# YtzH-like protein and a nanobody: worked problems in interface design

The surface in question is mostly helical. Two stretches of helix, one near the start of the chain and one near its end, supply most of it, and the last two residues of the chain form a loose edge. It mixes acidic, polar and greasy side chains, so a binder meets several kinds of chemistry at once. The target is the YtzH-like protein from Bacillaceae, and the binder is a nanobody. Every structure and every verdict on binding below is a computed prediction; nothing has been measured.

Target sequence: MTLTTNHLLTLLQDILHEQSSELQADVSEYQQIKRLVKTMMANNSISNETLLQLLPEIYNYGRLGENAQNMEELIHSNKDNIEQWLHAIDETTLQ

Starting nanobody sequence: DVQLVESGGGSVQAGGSLRLSCAASGRTLSDLIVAWFRQAPGKEREFVVAISGSTGYTSYADSVKGRFTISVDNAKDTVYLQMNSLKPEDTAVYYCAAKESYSGYAGGRNYWGLGTQVTVSS

The predicted pose of the binder on its target:
């Protein structure tokens, strides 16, 4: 895993963890989630199979959040998914 | 400073069971993600299973799903790996590893045990 990938994962984890903890988000955060995932997919730098398989779900969460009428409800309904994604990021960054 | 000490390795016949332990000191497990990795001779180290000490969330490599179960005893700061239906291909040195949950790379340190040998004979 490269230093660039480490930085992308750290940023993604920070956004997701803060959203889940605070039940708050804004459009720019969802746009950033989409950009981070797209960059990681393009780089082909994720070796952890669990996280690799989850990237499309995380991207879709960003897309839904960007267009959501009620972001608090979206975060709440995805709380288990976000925990799964945060766990996969921790798993990937444990080397 | 986190120290991880594995135990419970040994030799067993195919189809048998073993239980590995990973005792953590220096930090409470509730702040950590803990994982087991394994390395067979001539192969790269591979992920086996992880558990979050704070949430209890678990993830398993496909090769061990349904056969291995991870659990944590936060009072003892110990992680257990119950390994059932063991196969010769499970033969490896098993390593316990941990980091602070949600720490990314910018603030996290990875801690590793010295490993415990598991040998499964046919």
């Amino acid at each position: 895993m490269t230093l660039t990938t480490n930085h992308l994962l750290t940023l993604l984890q920070d956004i997701l963890h803060e959203q889940s903890s605070e039940l708050q988000a804004d459009v720019s955060e969802y746009q950033q989630i989409k950009r981070l995932v797209k960059t990681m997919m393009a780089n082909n730098s994720i070796s952890n199979e669990t996280l690799l398989q989850l990237l499309p779900e995380i991207y879709n969460y960003g897309r839904l959040g960007e267009n959501a009428q009620n972001m608090e409800e979206l975060i709440h309904s995805n709380k288990d998914n976000i925990e799964q994604w945060l766990h996969a990021i921790d798993e990937t960054t444990l080397q | 400073d986190v120290q991880l000490v594995e135990s419970g390795g040994g030799s067993v016949q195919a189809g048998g069971s073993l239980r590995l332990s990973c005792a953590a000191s220096g930090r409470t497990l509730s702040d950590l993600i803990v994982a087991w990795f394994r390395q067979a001779p001539g192969k790269e180290r591979e992920f086996v299973v992880a558990i979050s000490g704070s949430t209890g969330y678990t993830s398993y490599a496909d090769s061990v799903k349904g056969r291995f179960t991870i659990s944590v005893d936060n009072a003892k700061d110990t992680v257990y790996l119950q390994m059932n239906s063991l196969k010769p291909e499970d033969t490896a040195v098993y390593y316990c590893a941990a980091k602070e949950s949600y720490s990314g790379y910018a603030g996290g340190r990875n801690y590793w045990g010295l490993g415990t040998q598991v040998t499964v004979s046919s």

Numbering runs sequentially along each chain, not by an antibody scheme. On the target, His87, Asp90 and Glu91 lie on the late helix, Asn6, Thr10, Gln13 and His17 on the early one, and Leu94 and Gln95 at the chain's end. The binder reaches them mainly with CDR2 and CDR3, helped by Ile33 in CDR1. Each design is judged against the incumbent, the best design so far.

## Design 1: S52N/A97I/N110F

Problem: Ser52 sits in CDR2, and Ala97 and Asn110 at either end of CDR3. What happens when all three become larger?

Solution: The set is strongly disfavored by the calculation, and the incumbent stays. In the incumbent, Ala97 and Asn110 both rest against target Leu94, while Ser52 only grazes His87. With the substitutions, the model finds no placement it trusts, so no new contacts can be read. Added bulk beside Leu94 may be hard to fit, but the three changes cannot be separated.

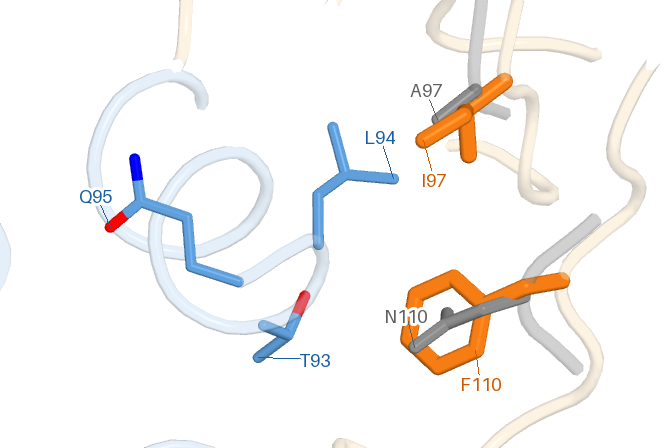
N110F and A97I near target Thr93, Leu94 and Gln95, with the old side chains gray, the new ones orange and the target's residues blue. In every panel, a dashed line is a polar contact in that particular model; a bond that most other predictions lack is treated as absent in the text.

## Design 2: I33V/Y102T/S103D

Problem: Ile33 is in CDR1; Tyr102 and Ser103 are neighbors in CDR3. Can the interface take a trimmed Ile33, a small polar residue at 102 and an acid at 103?

Solution: Predicted affinity decreases greatly, and the incumbent is kept. Ile33 had been lying against target His87 and Asp90. Tyr102 covered His17 and Leu86, and its backbone hydrogen-bonded to Asp90. None of this survives in a reliable model. One plausible contributor is charge, since Ser103 sits near Asp90 and an aspartate there would bring two negative charges together. The blame remains shared.

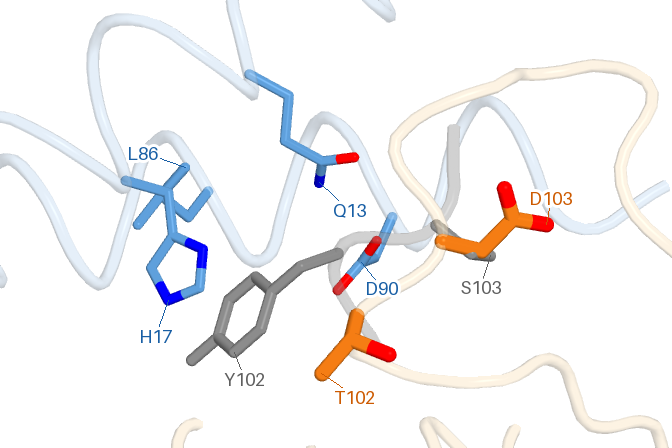
Y102T and S103D laid onto the earlier design's pose, with target Gln13, His17, Leu86 and Asp90.

## Design 3: Y57T/K99V/Y102M

Problem: Tyr57 lies in CDR2, Lys99 and Tyr102 in CDR3. What follows from removing two aromatic rings and one positive charge together?

Solution: This combination is computed to be very unfavorable, so it is dropped. In the incumbent, Tyr57 touches target Gln84 and His87. Lys99 forms a salt bridge with Asp90, hydrogen-bonds to Thr93 and rests on Leu94. The variant has no dependable pose. Valine cannot replace lysine's charge opposite Asp90, which may matter, though the result belongs to all three substitutions.

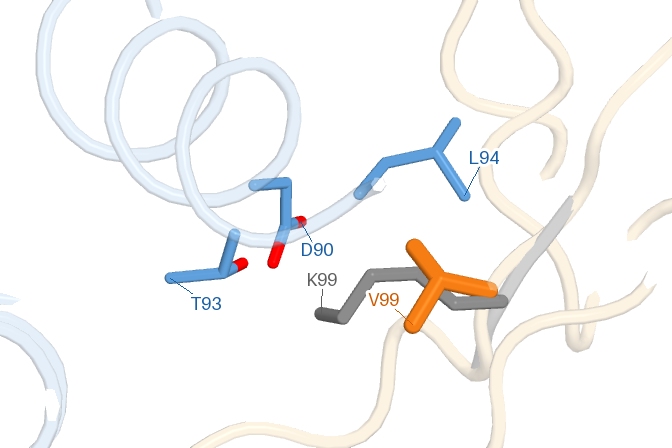
K99V laid onto the earlier design's pose, with target Asp90, Thr93 and Leu94.

## Design 4: Y105R

Problem: Tyr105 is in the later half of CDR3. Does a long, charged arginine serve as well there?

Solution: The substitution is disfavored by the calculation, and the incumbent holds. Tyr105 had lain against target Asn6 and Gln95, with its backbone hydrogen-bonded to Thr10. Arg105 merely brushes Leu3 and Thr10. Losing that backbone hydrogen bond is a likely part of the cost.

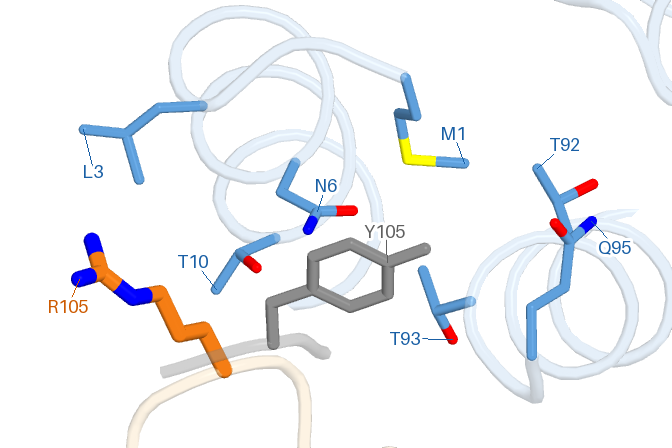
Y105R, with target Met1, Leu3, Asn6, Thr10, Thr92, Thr93 and Gln95.

## Design 5: A97L

Problem: Ala97 opens CDR3. What does a larger greasy side chain do there, with nothing else altered?

Solution: Predicted affinity is essentially unchanged, and the incumbent is retained. Leu97 still meets target Leu94, as Ala97 did. Around it, contacts are traded: Ile33 reaches Leu94 and Tyr102 reaches Gln13, but Lys99 loses its salt bridge with Asp90 and Asn110 leaves Leu94. Gains and losses may roughly cancel.

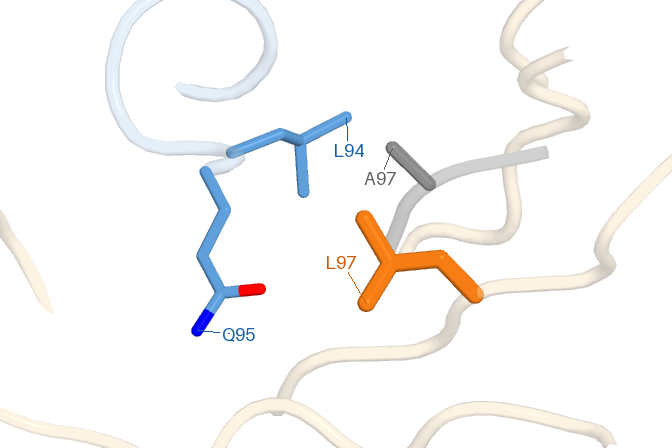
A97L, with target Leu94 and Gln95.

## Design 6: T55N/K99H/Y105F

Problem: Thr55 is in CDR2, Lys99 and Tyr105 in CDR3. Are these three fairly conservative swaps tolerated together?

Solution: They are strongly disfavored by the calculation, and none is carried forward. Thr55 had been only marginally near target Glu83, whereas Lys99 engaged Asp90, Thr93 and Leu94, and Tyr105 engaged Asn6, Thr10 and Gln95. The model gives no reliable arrangement for the replacements. Histidine is a weaker carrier of positive charge than lysine, a possible factor opposite Asp90, but no single change can be held responsible.

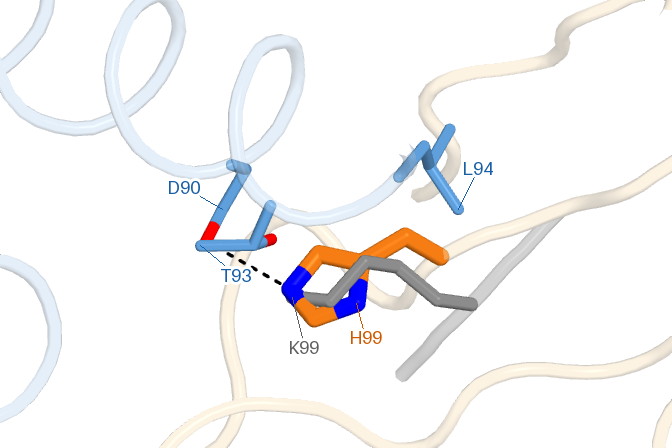
K99H, with target Asp90, Thr93 and Leu94.

## Design 7: K99P

Problem: Here Lys99 of CDR3 is changed alone, to proline. How much rides on this one position?

Solution: A great deal, it seems: predicted affinity falls sharply, and the incumbent stays. Lysine's salt bridge with target Asp90, its hydrogen bond to Thr93 and its contact with Leu94 have no trustworthy counterpart in the variant. Proline has neither the charge nor the reach of lysine, which probably contributes.

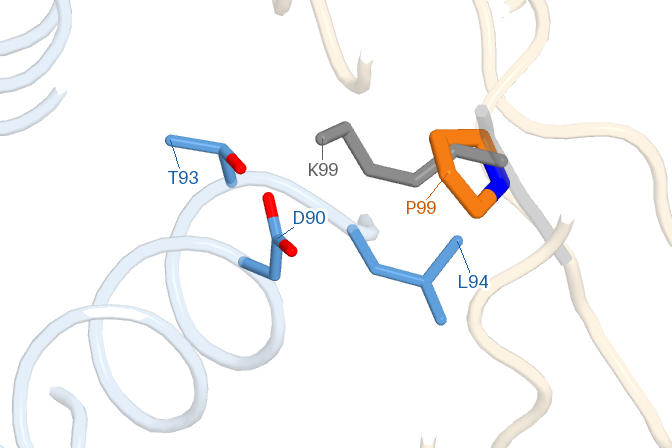
K99P laid onto the earlier design's pose, with target Asp90, Thr93 and Leu94.

## Design 8: Y57T

Problem: Y57T appeared earlier in a group of three. What does this CDR2 substitution do alone?

Solution: It is favored by the calculation and becomes the new incumbent. Tyr57 had leaned on target Gln84 and His87. Thr57 keeps His87, gives up Gln84 and hydrogen-bonds to Glu83, and nearby Thr55 gains a hydrogen bond to Glu83 too. A small polar side chain appears to suit this acidic spot better than a bulky ring. The earlier group's failure therefore cannot be laid on Y57T alone.

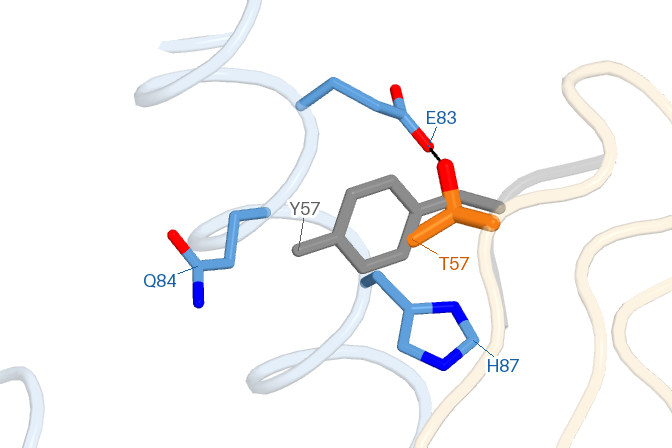
Y57T, with target Glu83, Gln84 and His87.

## Design 9: S59I

Problem: Ser59 closes the CDR2 contact region. Can a greasy isoleucine take its place?

Solution: The substitution is computed to be highly unfavorable and is rejected. Ser59 hydrogen-bonds to target His87 and Glu91. Isoleucine's side chain can form no hydrogen bonds, so both partners would probably go unsatisfied. The model offers no confident placement to show what happens instead.

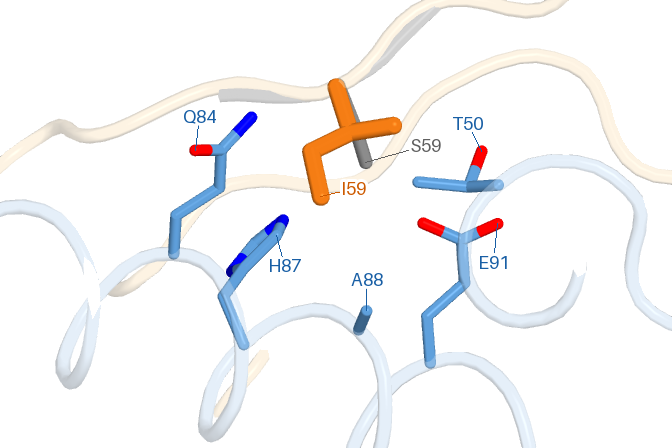
S59I laid onto the earlier design's pose, with target Thr50, Gln84, His87, Ala88 and Glu91.

## Design 10: I33Y

Problem: Ile33 is the CDR1 contact. Does a large aromatic residue improve on it?

Solution: No; predicted affinity decreases, and the incumbent remains. Oddly, the contacts grow. Ile33 touched target His87 and Asp90, while Tyr33 touches these plus Glu91 and Leu94. Tyr102 also reaches Gln13, and Trp112 hydrogen-bonds to the backbone of Gln95. The contact list does not explain the loss; the ring's extra bulk may carry a cost it does not show.

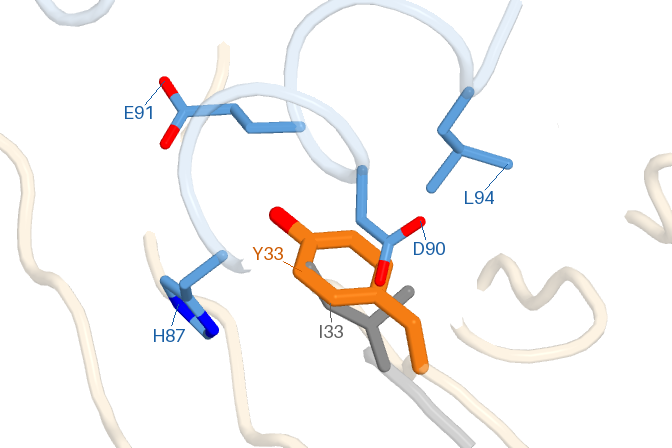
I33Y, with target His87, Asp90, Glu91 and Leu94.

## Design 11: S52T

Problem: Ser52 of CDR2 becomes threonine, which keeps the hydroxyl and adds a methyl group. Is so small a change visible?

Solution: It is: the calculation favors the substitution, and Thr52 joins the incumbent. Ser52 was only at the fringe of target Glu83 and His87, whereas Thr52 hydrogen-bonds to His87. The new bond is a reasonable explanation, although serine carries a hydroxyl as well.

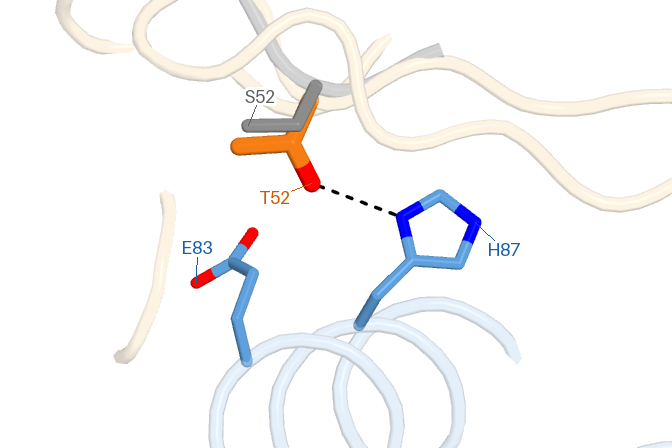
S52T, with target Glu83 and His87.

## Design 12: I33F/T52S/Y105P

Problem: This design puts phenylalanine in CDR1, returns CDR2 position 52 to serine and places proline at 105 in CDR3. How do the three fare together?

Solution: The set is computed to be unfavorable, and the incumbent stands. Phe33 spreads over target His87, Asp90, Glu91 and Leu94, and Ser52 keeps the hydrogen bond to His87. The losses are in CDR3: position 105 gives up Asn6 and its backbone hydrogen bond to Thr10, Tyr102 loses hydrogen bonds to Glu83 and Asp90, and Gly104 loses its own to Gln13. Proline has no backbone N-H to offer, which may disturb this loop, but the effect is shared.

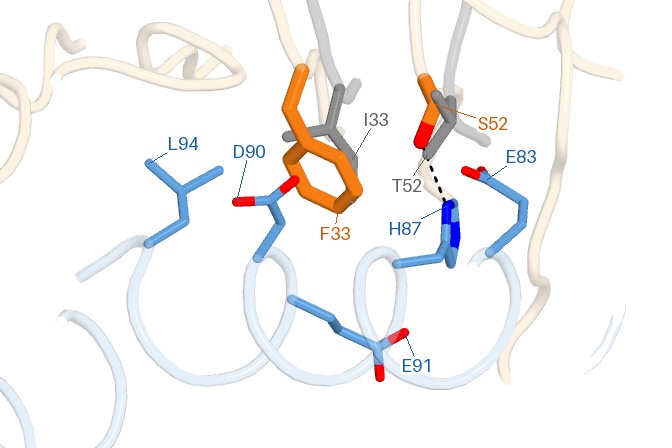
I33F and T52S, with target Glu83, His87, Asp90, Glu91 and Leu94.

## Design 13: G104Y

Problem: Gly104, in the middle of CDR3, has no side chain. What if it gains a large one?

Solution: Predicted affinity drops, so glycine is kept. The backbone of Gly104 hydrogen-bonds to target Gln13; Tyr104 loses this and only skims Thr10. Its neighbor Tyr105 also lets go of Asn6 and Thr10. The likely reason is size, with the ring pushing the loop out of its place.

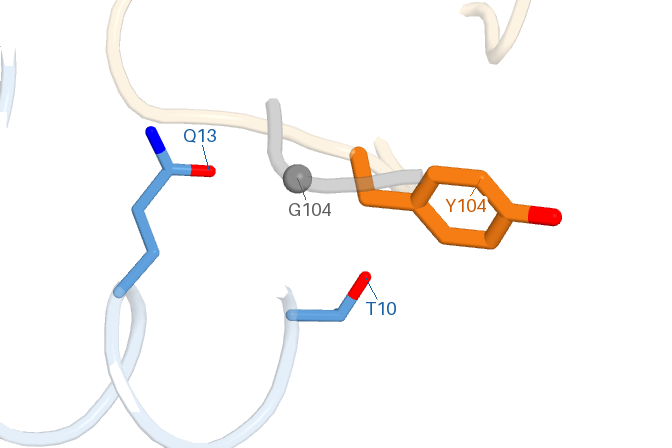
G104Y, with target Thr10 and Gln13.

## Design 14: T58R/S101R/Y102L

Problem: Two arginines enter, one in CDR2 and one in CDR3, while Tyr102 becomes leucine. What is the joint effect?

Solution: The trio is favored by the calculation, and all three substitutions enter the incumbent. Arg101 forms a salt bridge with target Glu83, where Ser101 had only been near Asp90. Leu102 keeps His17, Leu86 and the backbone hydrogen bond to Asp90, adds Gln13 and loses tyrosine's hydrogen bond to Glu83. Position 58 stays at the margin of His87 throughout. Opposite charges at Arg101 and Glu83 offer a natural reason, but the credit cannot be divided.

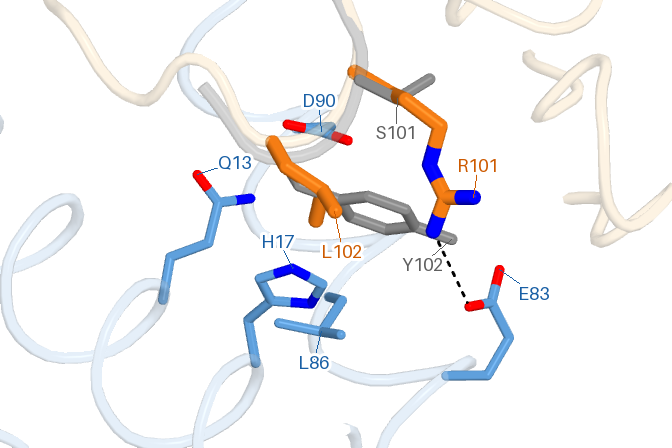
Y102L and S101R, with target Gln13, His17, Glu83, Leu86 and Asp90.

## Design 15: L102R

Problem: Leu102 of CDR3 now becomes arginine, beside the arginine at 101. Does a further positive charge help?

Solution: It is strongly disfavored by the calculation, and Leu102 stays. Leucine's contacts with target Gln13, His17 and Leu86 vanish, as does the backbone hydrogen bond to Asp90; Arg102 is left at the edge of Asp14 and His17. Arg101 gains a salt bridge with Asp90, yet this does not compensate. A charged side chain is probably a poor match for greasy Leu86.

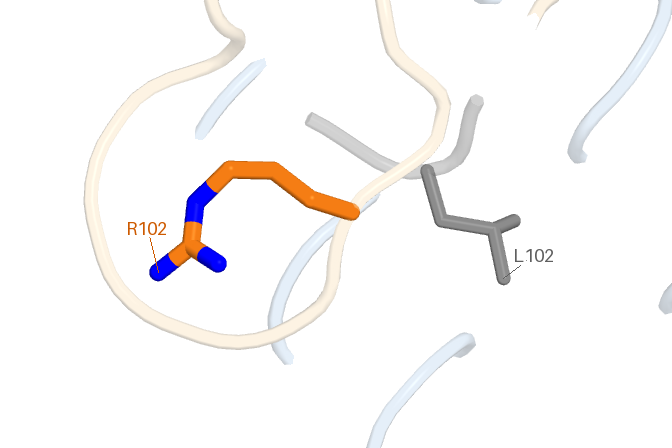
L102R, with the old binder laid onto the new pose; no target residue is close enough to be drawn.

## Design 16: Y105G

Problem: Tyr105 of CDR3 is cut back to glycine. How much does its side chain contribute?

Solution: Little, by this calculation: predicted affinity is about level, and the incumbent is kept. Tyr105 had covered target Leu3, Asn6 and His7, all lost with the ring. Gly105 preserves the backbone hydrogen bond to Thr10, which may be the more important part. Lys99 also loses its contacts with Asp90 and Thr93, so the even result is not fully explained.

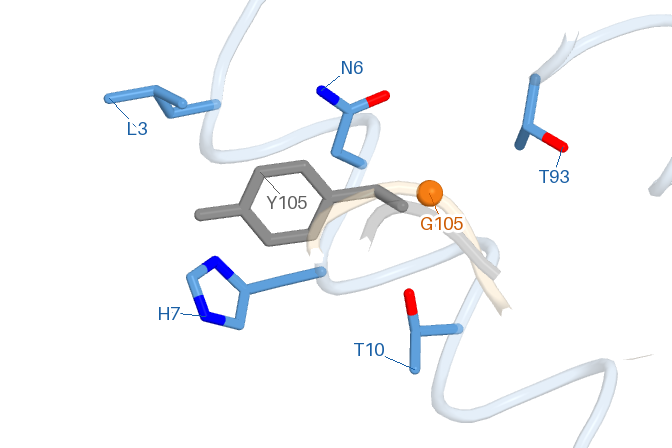
Y105G, with target Leu3, Asn6, His7, Thr10 and Thr93.

## The final incumbent

The best design overall is the one reached with T58R/S101R/Y102L, which also carries Y57T and S52T. Its predicted affinity is far above the starting design's, and its modelled interface is confident.

Final nanobody sequence: DVQLVESGGGSVQAGGSLRLSCAASGRTLSDLIVAWFRQAPGKEREFVVAITGSTGTRSYADSVKGRFTISVDNAKDTVYLQMNSLKPEDTAVYYCAAKERLSGYAGGRNYWGLGTQVTVSS

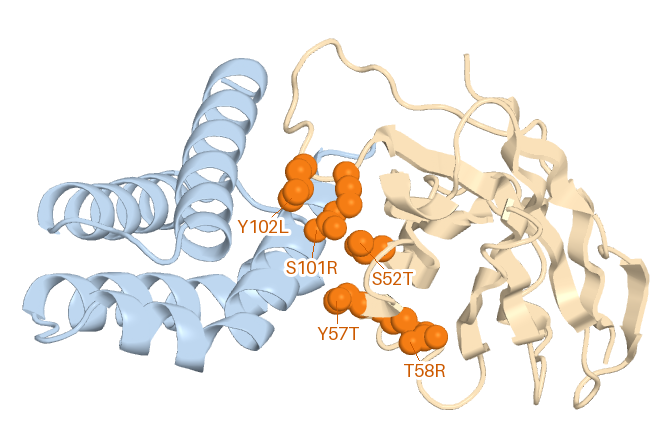
The whole final complex, with the target pale blue, the binder pale orange and the side chains that differ from the start as orange spheres.

## What this target wants from a binder

In CDR2, the predictions favor small hydroxyl side chains: Thr52 and Ser59 toward target His87, Ser59 also toward Glu91, and Thr57 toward Glu83. A greasy residue at 59 is best avoided.

In CDR3, they favor lysine at 99, facing Asp90, Thr93 and Leu94. Proline there is costly alone, and valine and histidine appear only in failed groups. Still, two designs lose the Lys99 salt bridge without losing predicted affinity, so that bond is not the whole story. Position 102 favors an uncharged side chain large enough to cover His17 and Leu86; leucine serves, arginine does not. Arginine at 101 is promising opposite Glu83, though never tested alone.

Gly104 should stay small. At 105, the backbone hydrogen bond to Thr10 seems to matter more than the side chain, since glycine is tolerated and arginine is not. Position 97 accepts alanine or leucine against Leu94. At 33, isoleucine is preferred to tyrosine, and phenylalanine fares no better within its group, a reminder that more contacts need not mean stronger predicted binding.